# Stepwise swaps in a minibinder against a SnoaL-like protein

The target is a SnoaL-like domain-containing protein from Hyphomicrobiales.

Target sequence: MPKFSKKQWITDYLAALSKMAVGDTLSVFLHPQIEQVEFPNALTKQKTTRDLAAMLQGAEAGRKVLQGQSFEIVNYMEDDQNGALAEVIWTGKLAVPIGSLQPGDEMKAHFAWVFEFKEQKIFRQRNYDCFEPF

Starting binder sequence: DEEESEESDSEKFLKILKDLIYIGMFFGNVNEEELEEAEKDPEKYKEFAEEMYGQLFKNAPNYEEKYEEFKAGLDELLQ

Every structure and binding effect described here is predicted by computation rather than measured.

Round 1. Three binder swaps, Phe26 to Tyr, Gly28 to Ala and Glu32 to Phe, are computed to be strongly unfavorable. In the starting design, Phe26 in helix 1 rests against target Ala61, Gly62, Val65 and Leu66, while Gly28 and Glu32 hydrogen-bond to target Thr48 and Gln57, respectively. The variant cannot be placed reliably, perhaps because the added hydroxyl suits that nonpolar patch poorly.

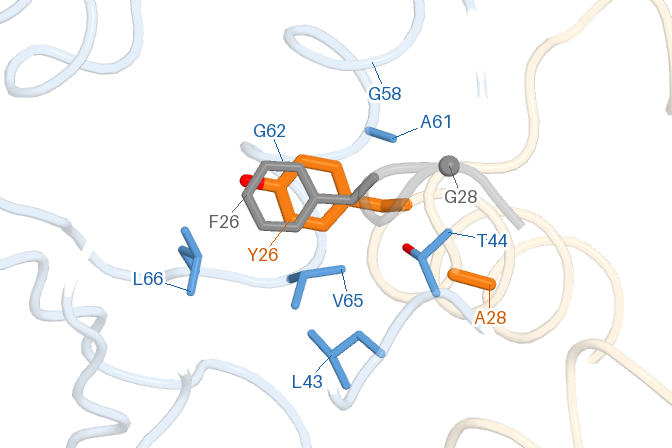
Phe26 to Tyr and Gly28 to Ala (old side chains gray, new orange) near target Leu43, Ala61 and Val65 (blue). Throughout, dashed lines are the polar contacts of just the one model drawn; the description keeps to bonds found in a majority of the models.

Round 2. The predicted effect of Asn59 to Gly with Ala60 to Lys is negative. Both sit in the loop after helix 3, where Asn59 grazes target Phe134 and Ala60 lies against target Gly99. No dependable complex emerges, so neither the added flexibility nor the larger, charged side chain can be singled out.

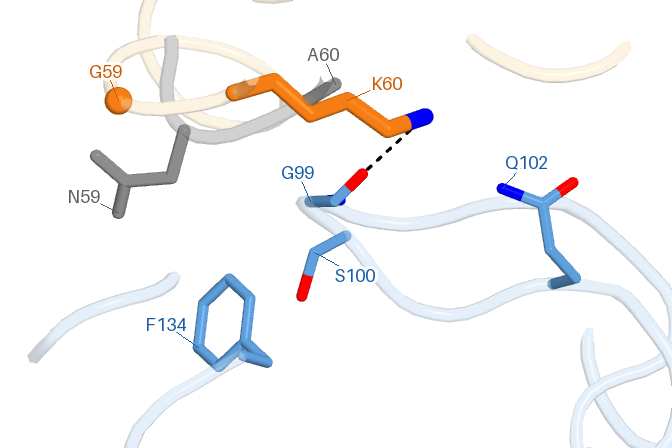
Asn59 to Gly and Ala60 to Lys near target Gly99, Ser100 and Phe134.

Round 3. Phe27 to Gln, Gln55 to Asp and Phe57 to Asp give a design far inferior by the score. Phe27 originally covers target Leu43 and Phe131, Gln55 hydrogen-bonds to the Leu43 backbone, and Phe57 covers target Pro97 through Gly99. The variant's placement is uncertain; polar groups probably substitute badly for rings on these hydrophobic surfaces.

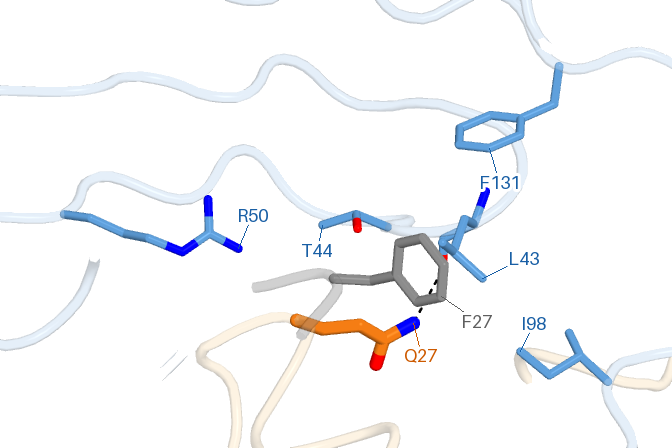
Phe27 to Gln near target Leu43, Thr44 and Phe131.

Round 4. Together, Phe26 to Pro, Leu56 to Tyr and Ala60 to Leu have a large negative predicted effect. Beforehand, the Phe26 backbone hydrogen-bonds to target Arg50, and Leu56 and Ala60 both meet target Gly99. Proline removes the ring and may distort helix 1, but there is no trustworthy model of the new complex.

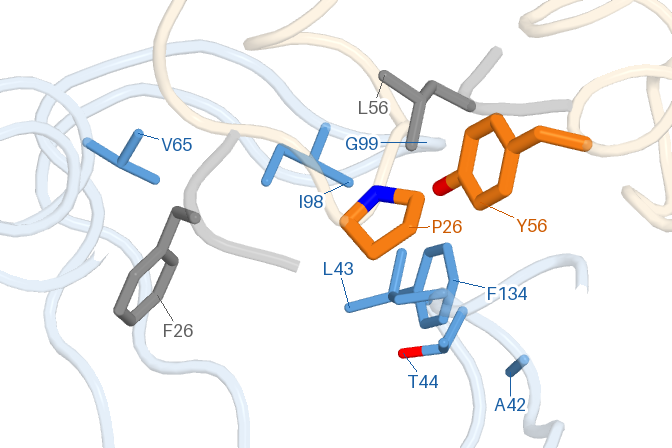
Phe26 to Pro and Leu56 to Tyr, overlaid on the earlier pose, near target Leu43, Val65 and Gly99.

Round 5. Tyr22 to Asp with Leu56 to Phe is computed to be favorable and becomes the running best. Phe56 in helix 3 keeps the backbone hydrogen bond to target Gly99 and adds packing against target Leu43, a plausible hydrophobic gain. Asp22 retains target Lys64 but loses Ala61. Elsewhere, binder Asn29 loses its bond to target Lys45, and binder Phe57 leaves Gly99.

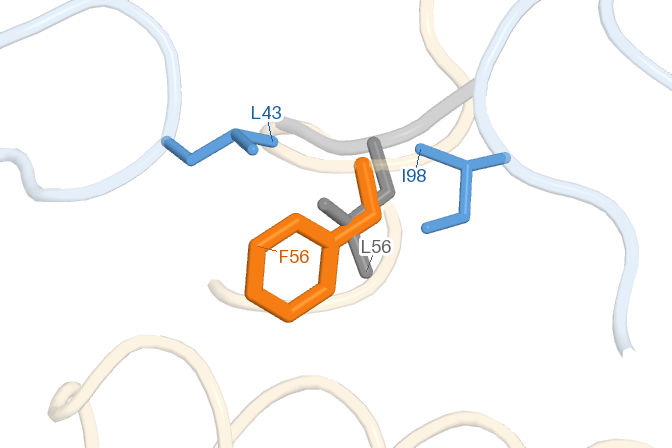
Leu56 to Phe near target Leu43 and Ile98.

Round 6. With Asp22 to Glu, Ile23 to Val and Glu51 to His, the design is far inferior by the score. The shorter Val23 no longer reaches target Val96, and His51 gives up the salt bridge to target Lys45. These losses apparently outweigh a salt bridge from Glu22 to target Lys64 and new contact between binder Met25 and target Gln57.

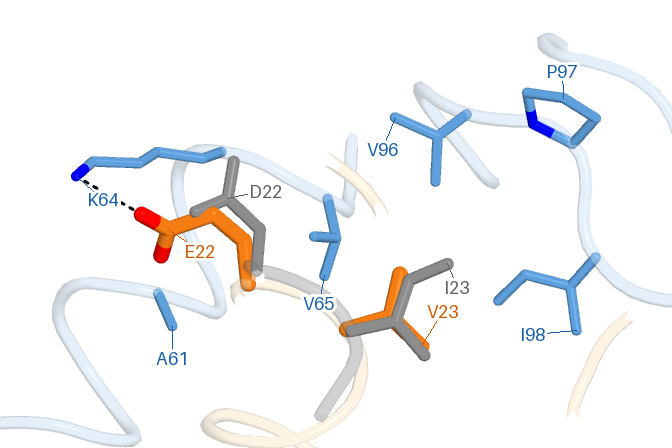
Asp22 to Glu and Ile23 to Val near target Lys64, Val65 and Val96.

Round 7. For Phe26 to Glu and Gln55 to Ile, the predicted effect is strongly negative. Glutamate would bring a charge to the nonpolar patch around target Val65, and isoleucine lacks the amide that likely bonds Gln55 to the target Leu43 backbone. Both explanations are tentative because the variant finds no convincing position.

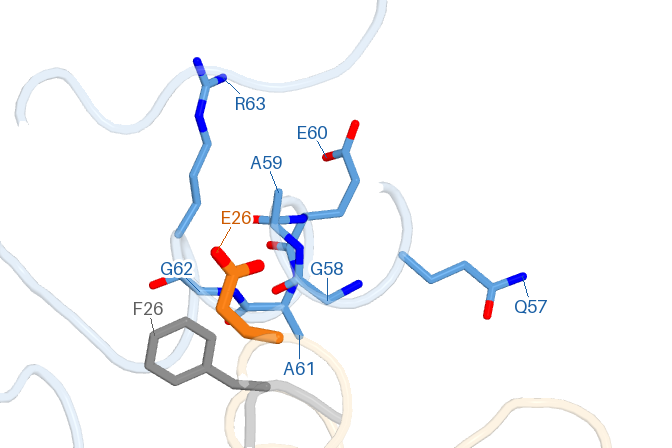
Phe26 to Glu, overlaid on the earlier pose, near target Gly58, Ala61 and Gly62.

Round 8. Asp19 to Phe, Gly28 to Asp and Asn59 to His are computed to be very unfavorable. In the running best, Asp19 touches target Val96, loop residue Gly28 skims target Thr48 and Arg50, and Asn59 hydrogen-bonds to the target Phe134 backbone. The new arrangement is unresolved, though the binder may have little room for a side chain at position 28.

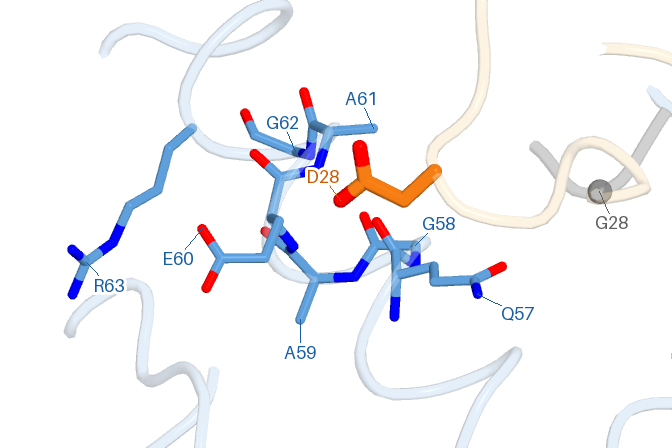
Gly28 to Asp, overlaid on the earlier pose, with target Gln57 through Arg63.

Round 9. Combining Phe26 to Trp, Asn29 to Glu and Phe56 to Gln is far inferior by the score. Asn29 and Phe56 both engage target Leu43, through a hydrogen bond and packing respectively. No reliable complex is obtained. Both contacts may suffer, and tryptophan may be too bulky for the site Phe26 occupies.

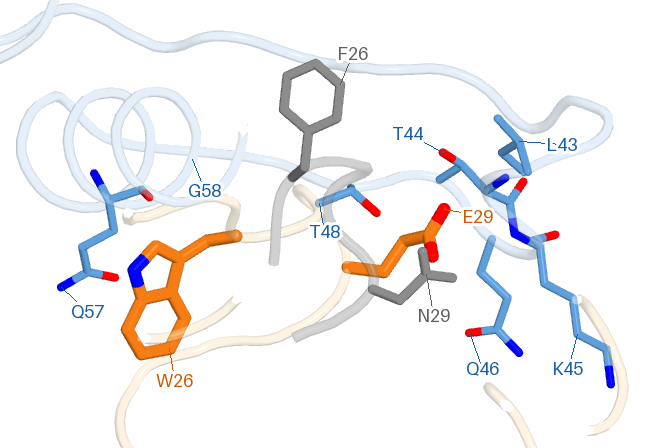
Phe26 to Trp and Asn29 to Glu, overlaid on the earlier pose, near target Leu43, Lys45 and Thr48.

Round 10. Asp19 to Asn, Glu32 to Lys and Phe57 to Met have a positive predicted effect, and all are carried forward. Asn19 still touches target Val96, Lys32 stays against target Gln57 without the earlier hydrogen bond, and Met57 keeps target Pro97 but loses Ile98. Binder Gln55 gains contact with target Lys45. These shifts do not clearly explain the improvement.

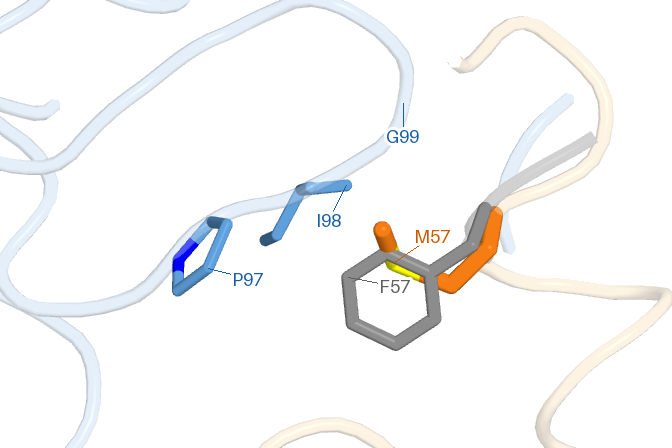
Phe57 to Met near target Pro97, Ile98 and Gly99.

Round 11. Asn19 to Val, Asp22 to Tyr and Ala60 to Ser are computed to be strongly unfavorable. The swaps remove the salt bridge from Asp22 to target Lys64, change the residue facing target Val96, and alter a marginal contact with target Gly99 and Ser100. Without a credible placement for the variant, the cause remains open.

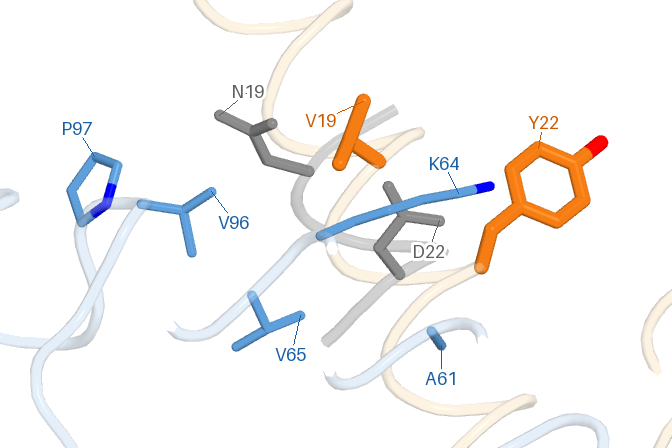
Asn19 to Val and Asp22 to Tyr, overlaid on the earlier pose, near target Lys64 and Val96.

Round 12. Phe27 to Leu with Gln55 to Arg is inferior by the score. Leu27 keeps target Leu43 but loses Trp90 and Phe131, and its backbone bond moves from target Thr44 to Arg50. Arg55 forfeits the hydrogen bond to Leu43 and only brushes the target. Leucine seems too small to span the surface that the ring covers.

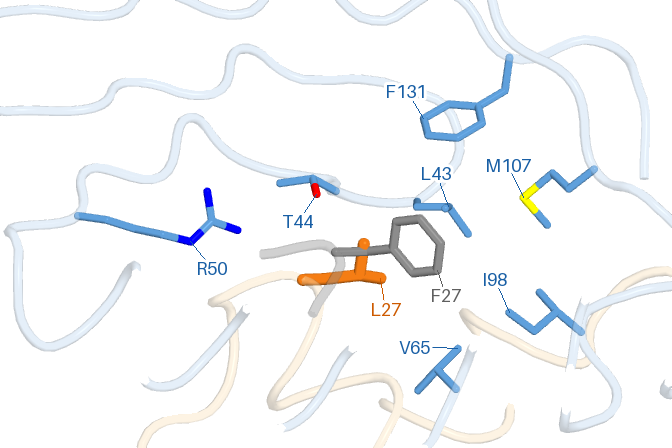
Phe27 to Leu near target Leu43, Arg50 and Phe131.

Round 13. Asp22 to Tyr, Asn31 to Thr and Ala38 to Leu yield a design superior by the score, the new running best. Tyr22 trades the salt bridge for packing across target Ala61 and Lys64, and the backbones of binder Met25 and Phe26 regain bonds to target Arg50. Binder Asn59 also reaches target Gly99. Thr31 only grazes the target and Leu38 makes no lasting contact, though either could help indirectly. Tyr22 alone is thus unlikely to explain round 11.

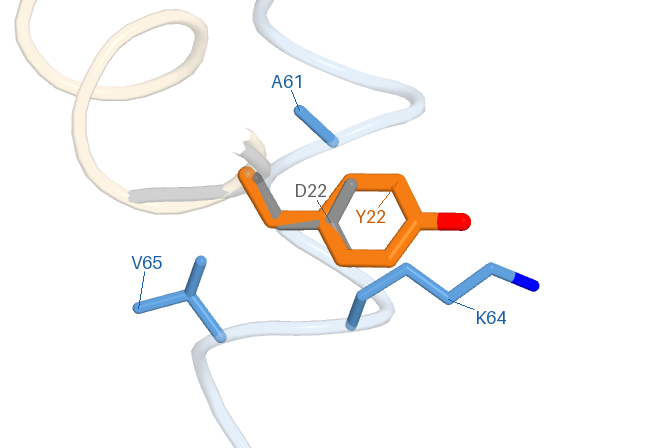
Asp22 to Tyr near target Ala61, Lys64 and Val65.

Round 14. The predicted effect of Met25 to Ile, Glu51 to Asp and Gln55 to Gly is roughly neutral, and the running best stands. Ile25 adds packing against target Gln57 and Ala61, Asp51 preserves the salt bridge to target Lys45, and Gly55 loses the bond to target Leu43. The gains and losses may cancel.

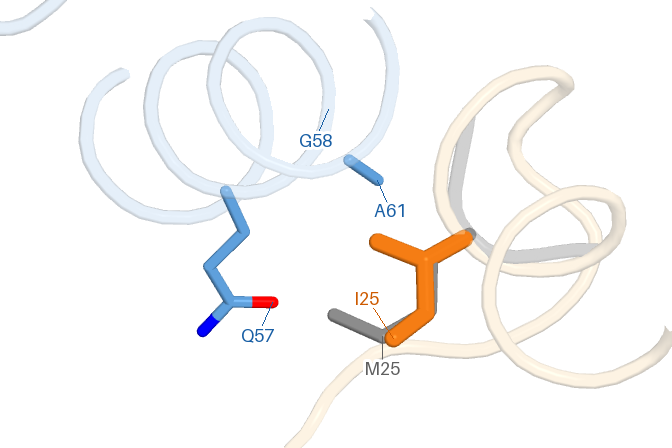
Met25 to Ile near target Gln57, Gly58 and Ala61.

Round 15. Ile16 to Ala, Glu51 to Asp and Met52 to Glu are computed to be unfavorable. This time Asp51 loses the salt bridge to target Lys45. Binder positions 16 and 52 have no consistent target contact before or after, so replacing their large hydrophobic side chains may instead loosen the binder's own fold.

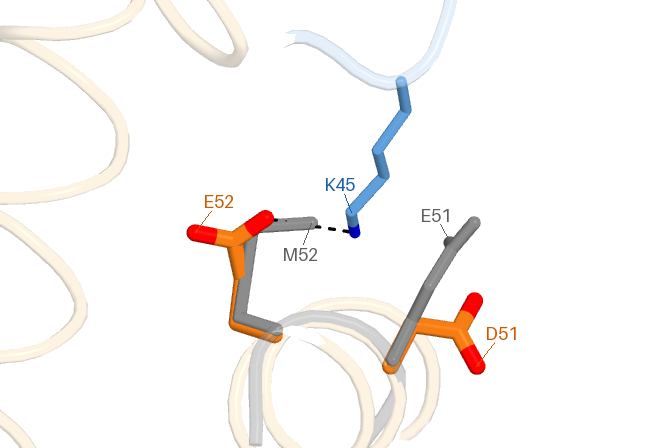
Glu51 to Asp and Met52 to Glu with target Lys45.

Round 16. Asp1 to Ser, Ser5 to Thr and Tyr22 to Phe leave the design about level by the score and are not kept. The two N-terminal positions make no lasting target contact. Phe22 covers target Ala61 and Lys64 as tyrosine does, suggesting that the hydroxyl is dispensable.

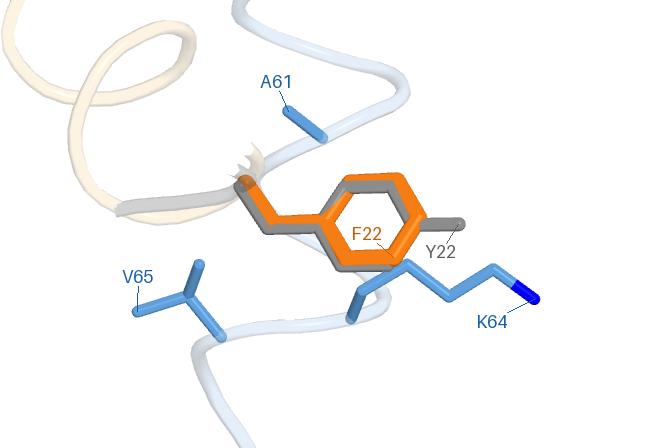
Tyr22 to Phe near target Ala61, Lys64 and Val65.

The best design overall comes from round 13. It is far superior to the start by the score, and its interface is predicted with confidence. It carries Asp19 to Asn, Asn31 to Thr, Glu32 to Lys, Ala38 to Leu, Leu56 to Phe and Phe57 to Met, with Tyr22 restored.

Final binder sequence: DEEESEESDSEKFLKILKNLIYIGMFFGNVTKEELEELEKDPEKYKEFAEEMYGQFMKNAPNYEEKYEEFKAGLDELLQ

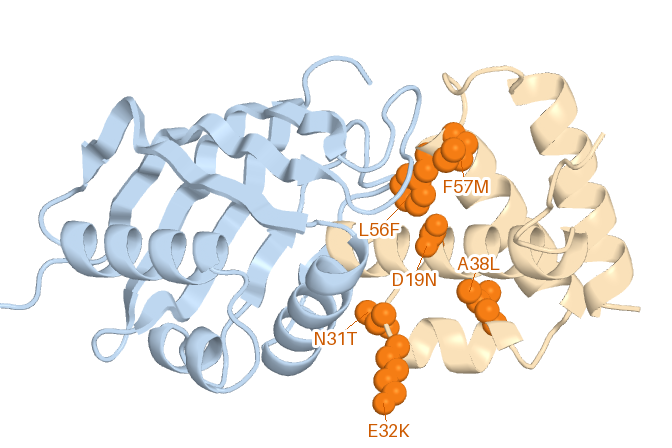
The final complex, with the target pale blue, the binder pale orange and side chains differing from the start as orange spheres.

The predictions favor a hydrophobic face on binder helix 1: Ile23 against target Val65, Val96 and Ile98, Phe26 on the patch around target Gly62, and Phe27 across target Leu43 and Phe131. Either tyrosine or phenylalanine serves at binder position 22. In helix 3, they favor Phe56 against target Leu43, a nonpolar residue 57 on target Pro97, and an acidic residue 51 that reaches target Lys45. The binder's amide residues Asn29, Gln55 and Asn59 add hydrogen bonds to the target backbone, although Gln55 is replaceable in one combination.

The predictions disfavor replacing Phe26, even with another aromatic residue, shrinking Ile23 or Phe27, adding a side chain at Gly28, and putting charge on the hydrophobic patches. Because every round combines swaps, each preference for a single position remains an inference.